User: The target is a bacterial ferredoxin: MSDHNMNECIDNCIKCAVVCVETVKHCLTKGGQHASPEHIGLLQTCADICTVSANAMLRGIEGHKVTCGACAEICRQCAEACERMGDDEAMRRCAEACRRCAESCAQMASM

The starting antibody Fv, numbered sequentially along each chain, is: VH: QVQLVQSGPEVKKPGTSMKISCKASGFIFAKYVIQWVRQARGQRLEWIGWINAGNGETNYAQKFQERVTITRDMSTSTAYMELSSLRSEDTAVYYCAAHGVLRRYFEYWGQGTLVTVSS VL: DIQMTQSPSSLSASVGDRVTITCRASQSIEYGVNWYQQKPGRAPKLLIYAADFLQSGVPSRFSGSGSGTDFTLTISSLQPEDFATYYCQQYISIPWTFGQGTKLEIK

All structures and binding effects here are computed estimates that only experiments could confirm.

Heavy-chain Y105, in CDR-H3, only grazes target E96. Does Y105K improve binding?

Reply: Yes, predicted binding goes up. The lysine forms a salt bridge with E96, probably helping by placing positive charge beside an acidic residue. This variant becomes the current lead.

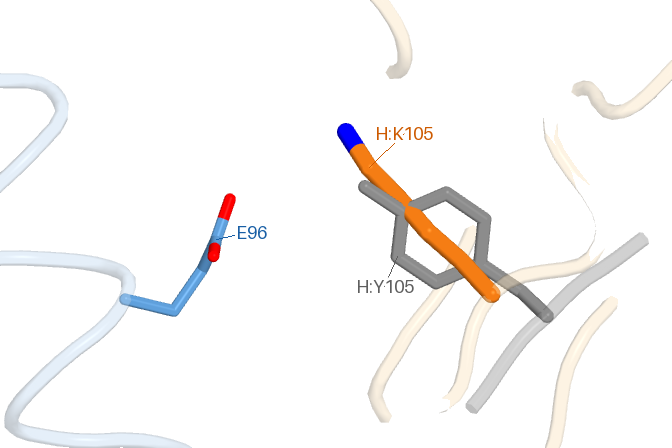
Heavy-chain Y105K beside E96, with the old side chain gray, the new one orange and target residues blue. The close-ups each come from a single predicted structure, whose polar contacts are dashed; some don't hold up in repeat predictions, and the text doesn't count them.

User: Heavy-chain L102 rests against target E83, and light-chain Y31 against target R93. If a variant with L102K and Y31H were built, would it beat the current lead?

Reply: Most likely, yes, according to the predictions. K102 keeps the contact with E83 and adds a salt bridge, while H31 still lies against R93. The new charge pair is a plausible reason, but the two mutations' effects cannot be separated. Both are carried forward.

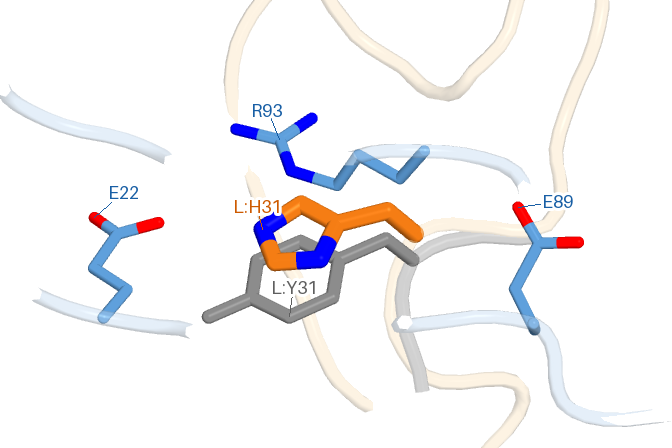
Light-chain Y31H with target E22, E89 and R93.

User: Light-chain G32, in CDR-L1, makes marginal contact with target E89. Is G32A bad news for binding?

Reply: No, it is predicted to be neither good nor bad. The added methyl group packs against E89, while heavy-chain K102 comes near the like charge of target R99. A small side chain seems to fit without benefit, so the current lead keeps glycine.

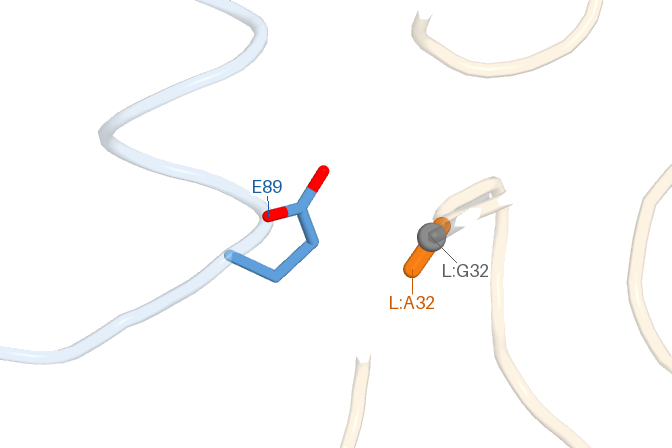
Light-chain G32A with target E89.

User: Would you expect light-chain G32H, at that same glycine near E89, to loosen the hold on the target?

Reply: Yes, the modelled hold loosens. H32 and its neighbour H31 both contact E89, with H31 donating a hydrogen bond, but light-chain E30 now sits near that like charge. Heavy-chain K102 loses its salt bridge to E83, and heavy-chain R104 leaves target R92. The ring may shift the interface where a methyl group fits easily. G32 stays.

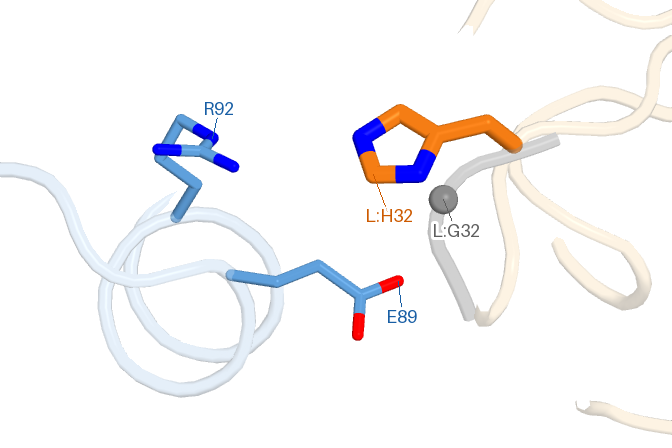
Light-chain G32H with target E89 and R92.

User: Light-chain Y91, in CDR-L3, lies against target E89 and hydrogen-bonds to it. Does Y91L improve binding?

Reply: No, predicted binding stays about the same. Leucine gives up E89 and only brushes target R92. Light-chain H31 gains a backbone hydrogen bond with E89, which may compensate, although light-chain E30 approaches the acidic D88 and E89 of the target. The current lead is unchanged.

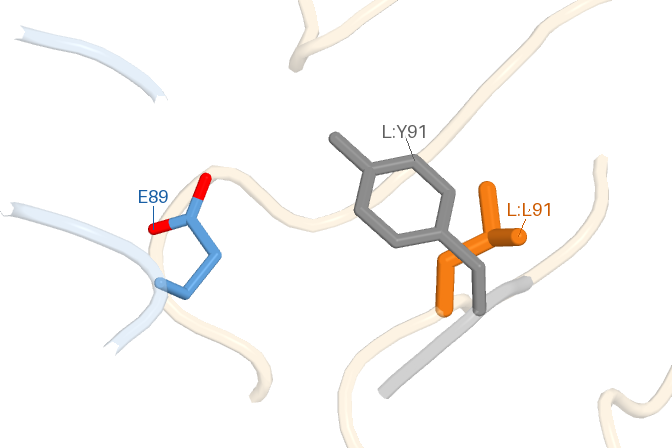
Light-chain Y91L with target E89.

User: In CDR-L2, light-chain D52 forms salt bridges with target K15 and R93, plus a backbone hydrogen bond with K15. Light-chain F53 nestles against target K15, R93, E96, A97 and R100. Would a variant with D52E and F53W beat the current lead?

Reply: Probably not; it is predicted to fall far short. E52 keeps the salt bridges but loses the hydrogen bond, and W53 no longer contacts R93. Light-chain A50 also loses its backbone hydrogen bond with R93. Larger side chains may disturb a close fit, though this variant cannot show which mutation is responsible. Neither is kept.

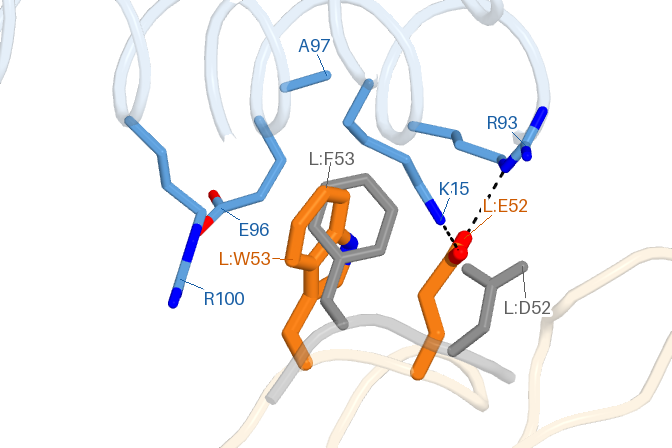
Light-chain D52E and F53W with target K15, R93, E96, A97 and R100.

User: Light-chain Y49, a framework residue, packs against target E96 and hydrogen-bonds to E96 and R100. Is Y49G bad news?

Reply: Yes, it is bad news for predicted binding. Glycine makes no lasting contact, heavy-chain R103 loses its salt bridge to E96, and heavy-chain K105 ends up near the positive R100. The tyrosine probably both grips the target and supports the neighbouring charge pair, and it stays.

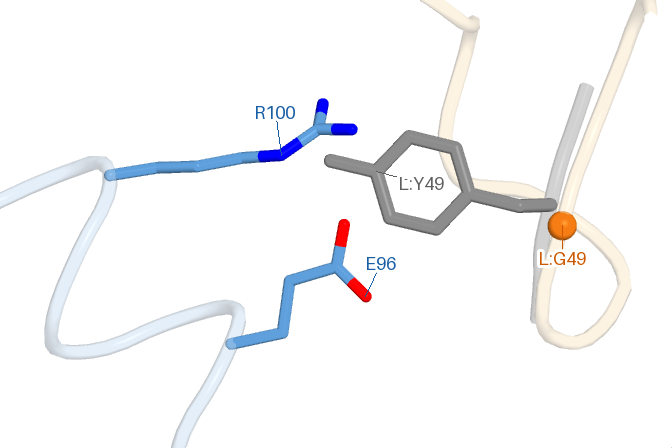
Light-chain Y49G with target E96 and R100.

User: Heavy-chain K102 pairs with target E83, and light-chain F53 sits among K15, R93, E96, A97 and R100. Would K102H with F53Y loosen the hold?

Reply: Yes, it is expected to loosen. H102 still touches E83, but histidine is mostly uncharged and the salt bridge disappears. Y53 gains a hydrogen bond to the backbone of R93 but loses contact with R100. Either loss could explain the decline, and both mutations are dropped.

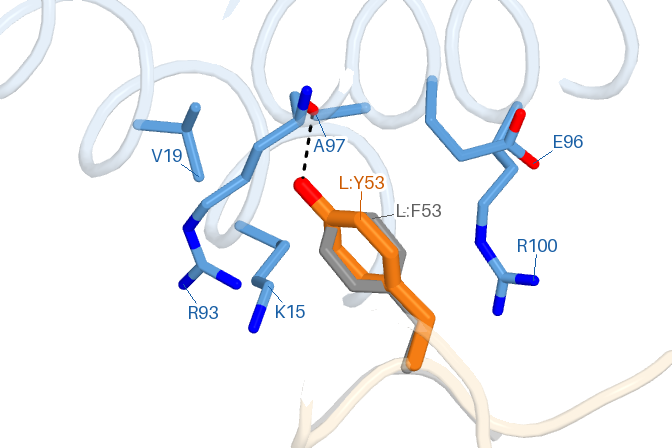
Light-chain F53Y with target K15, V19, R93, E96, A97 and R100.

User: Light-chain L54 makes a backbone hydrogen bond with target R100. Does L54T improve binding?

Reply: No, computed binding is about the same. Threonine retains the bond, as makes sense for a contact that relies on the main chain. The current lead keeps leucine.

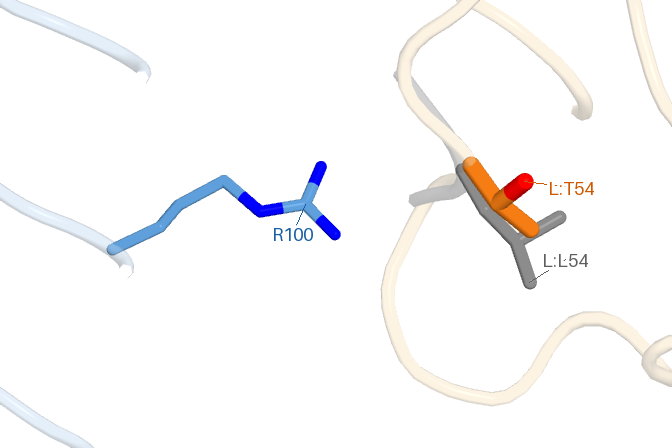
Light-chain L54T with target R100.

User: Heavy-chain R103 forms a salt bridge with target E96, and light-chain F53 covers the patch around target A97. Would a variant with R103F and F53V beat the current lead?

Reply: Probably not; it is predicted to be far weaker. No reliable bound arrangement emerges, so there are no new contacts to describe. Losing the charge, the aromatic ring or both could be responsible. The current lead stands.

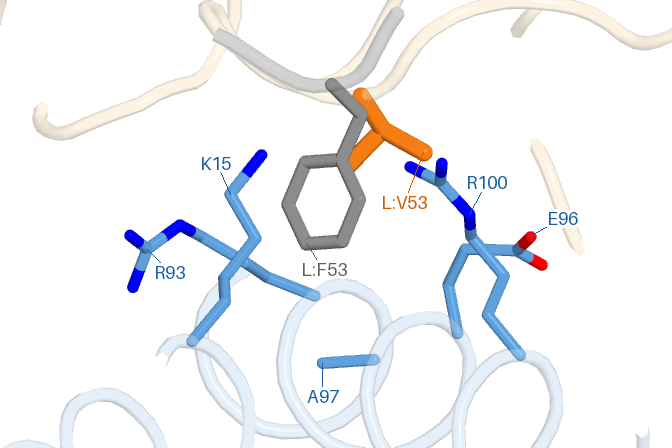
Light-chain F53V with target K15, R93, E96, A97 and R100.

User: Is heavy-chain R103F alone, replacing that partner of E96, bad news?

Reply: No, it is neither good nor bad in the predictions. F103 lies against target R92 and E96, perhaps making up for the salt bridge through packing, while heavy-chain R104 stops packing against R92. This points to F53V as the likelier cause of the previous drop, although the combination could matter too. R103 stays.

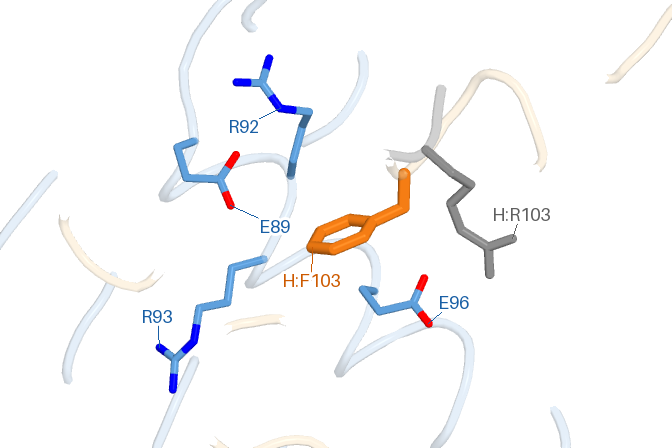
Heavy-chain R103F with target E89, R92, R93 and E96.

User: Light-chain F53 contacts the patch around A97, and light-chain Y91 hydrogen-bonds to E89. Would F53S with Y91N loosen the hold?

Reply: Yes, the predicted hold loosens greatly, and the complex has no trustworthy placement. Since position 91 tolerates leucine, I suspect the exchange of the F53 ring for a small polar group, but asparagine at 91 may contribute. Neither is carried forward.

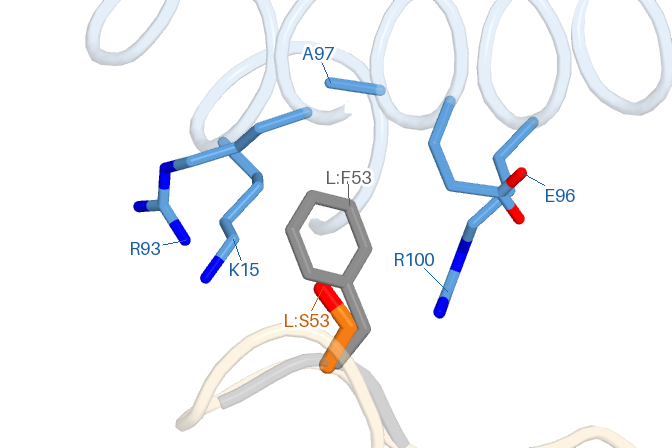
Light-chain F53S laid onto the earlier design's pose, with target K15, R93, E96, A97 and R100.

User: Heavy-chain K102 pairs with E83, while heavy-chain K105 only skims E96 in this model of the current lead. Does K102F with K105Y improve binding?

Reply: No, the variant is predicted to bind worse. F102 leaves E83 and just grazes R92, and Y105 remains marginal at E96. Removing positive charge near the target's glutamates is a likely reason, though the cost cannot be divided between the mutations. Both lysines stay.

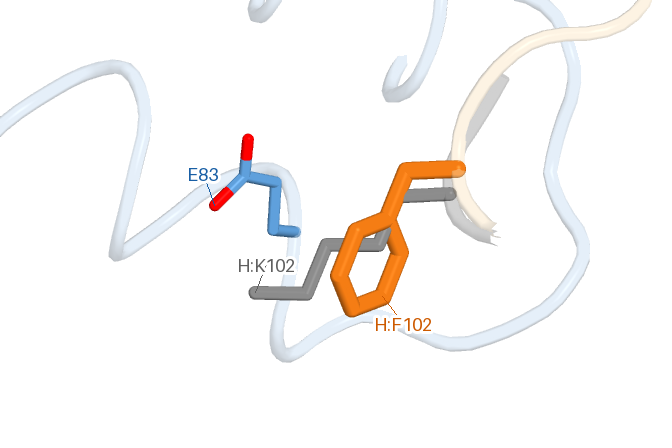
Heavy-chain K102F with target E83.

User: Light-chain D52 bridges the positive charges of target K15 and R93. Would a D52L variant beat the current lead?

Reply: Probably not; predicted binding falls a long way, with no dependable bound structure. Leucine is similar in size but cannot pair with either charge, which suggests that the carboxylate is an anchor. D52 is retained.

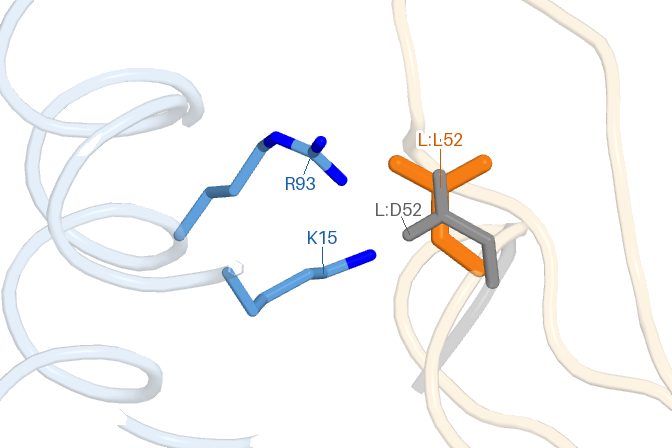
Light-chain D52L laid onto the earlier design's pose, with target K15 and R93.

User: Is light-chain F53W by itself bad news, given that F53 touches K15, R93, E96, A97 and R100?

Reply: Yes, very bad news for modelled binding. Tryptophan keeps K15, A97 and R100 but loses R93 and E96, and light-chain L54 loses its hydrogen bond with R100. The larger ring apparently cannot seat as phenylalanine does. This mutation could account for the earlier drop with D52E, whose own effect remains unknown. F53 stays.

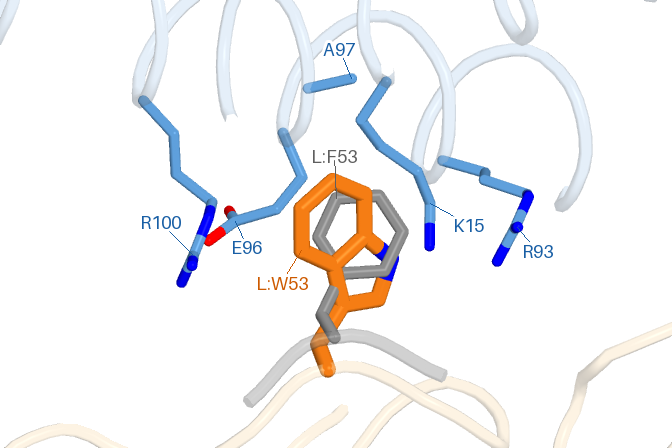
Light-chain F53W with target K15, R93, E96, A97 and R100.

User: Would light-chain L54S, at the backbone contact with R100, loosen the hold?

Reply: No, the predicted hold is essentially unchanged. Serine preserves the hydrogen bond just as threonine does, so the side chain seems to matter little. The current lead stays as it is.

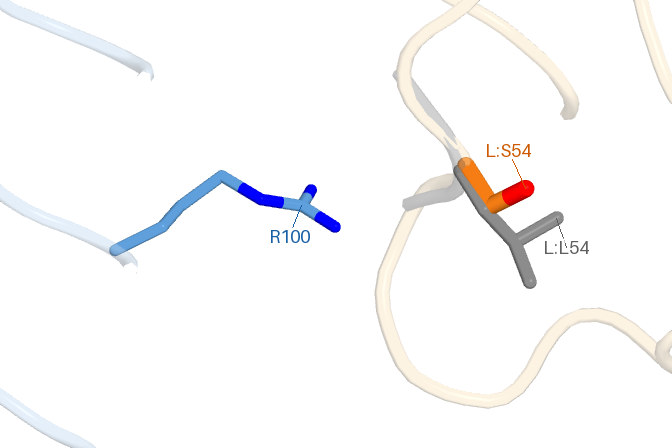
Light-chain L54S with target R100.

User: Heavy-chain H99, in CDR-H3, has no persistent contact with the target. Does H99R improve binding?

Reply: Yes, predicted binding goes up. The arginine makes no stable contact either, but heavy-chain R103 gains a salt bridge with target E103, and heavy-chain R104 gains one with target E89. Light-chain Y91 stops packing against E89. The benefit seems indirect, perhaps through loop shape or added positive charge. This variant becomes the current lead.

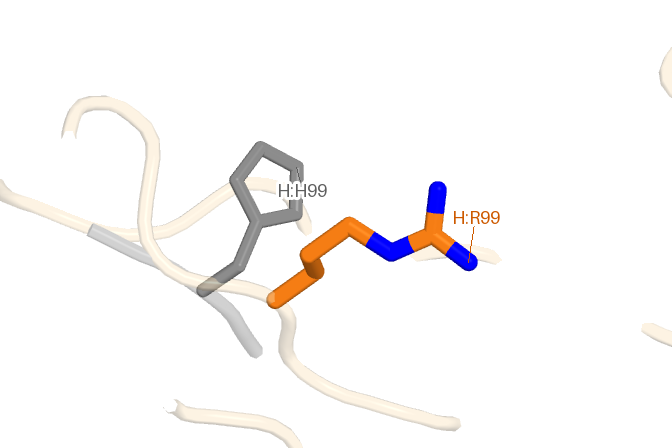
Heavy-chain H99R, with no target residue close enough to be drawn.

User: Heavy-chain R104 now pairs with E89, but also sits near the like charge of target R92. Would an R104Y variant beat the current lead?

Reply: Probably not; it is predicted to fall well short. Tyrosine packs against R92 and removes the repulsion, but gives up the E89 salt bridge, which appears to be worth much more. R104 stays.

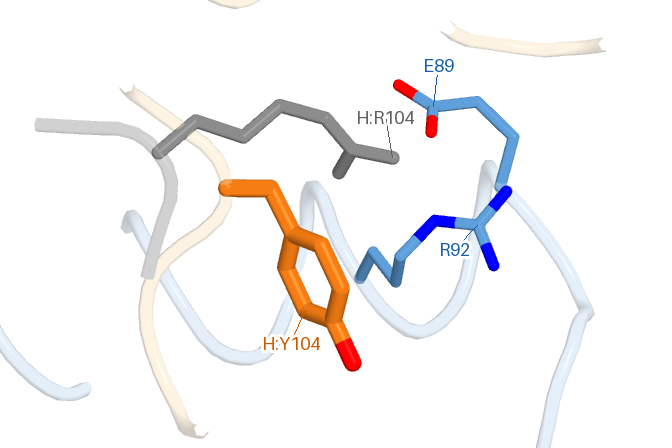
Heavy-chain R104Y with target E89 and R92.

User: Which design comes out best overall, and what does this target want from a binder?

Reply: The best design carries heavy-chain H99R, L102K and Y105K with light-chain Y31H. It is predicted to bind far better than the start, with a confidently modelled interface: VH: QVQLVQSGPEVKKPGTSMKISCKASGFIFAKYVIQWVRQARGQRLEWIGWINAGNGETNYAQKFQERVTITRDMSTSTAYMELSSLRSEDTAVYYCAARGVKRRKFEYWGQGTLVTVSS VL: DIQMTQSPSSLSASVGDRVTITCRASQSIEHGVNWYQQKPGRAPKLLIYAADFLQSGVPSRFSGSGSGTDFTLTISSLQPEDFATYYCQQYISIPWTFGQGTKLEIK

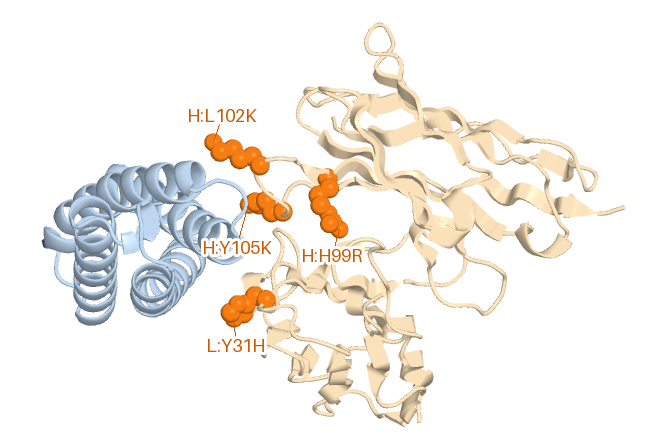
The whole final complex, with the target pale blue, the binder pale orange and side chains that differ from the start as orange spheres.

On this helical surface, the predictions favor a closely fitted light-chain core. That means phenylalanine at 53 against K15, R93, E96, A97 and R100, aspartate at 52 between K15 and R93, and tyrosine at 49 bonding to E96 and R100. Light-chain A50 and L54 add backbone hydrogen bonds, while H31 rests on R93 and I92 on E89.

They also favor a positively charged CDR-H3, with heavy-chain R104 reaching target E89 and R103 reaching target E96 and E103. Heavy-chain R99, K102 and K105 arrive in improved variants but are not steady contacts in the final model, so their role there may be indirect.

There is room for serine or threonine at light-chain 54, leucine at light-chain 91 and phenylalanine at heavy-chain 103, all judged before H99R. The predictions argue against bulk at light-chain 32, stripping the side chain from light-chain 49, and removing the charge of light-chain D52 or heavy-chain R104. Light-chain F53 is best left alone, since every variant that replaces it is predicted to bind worse.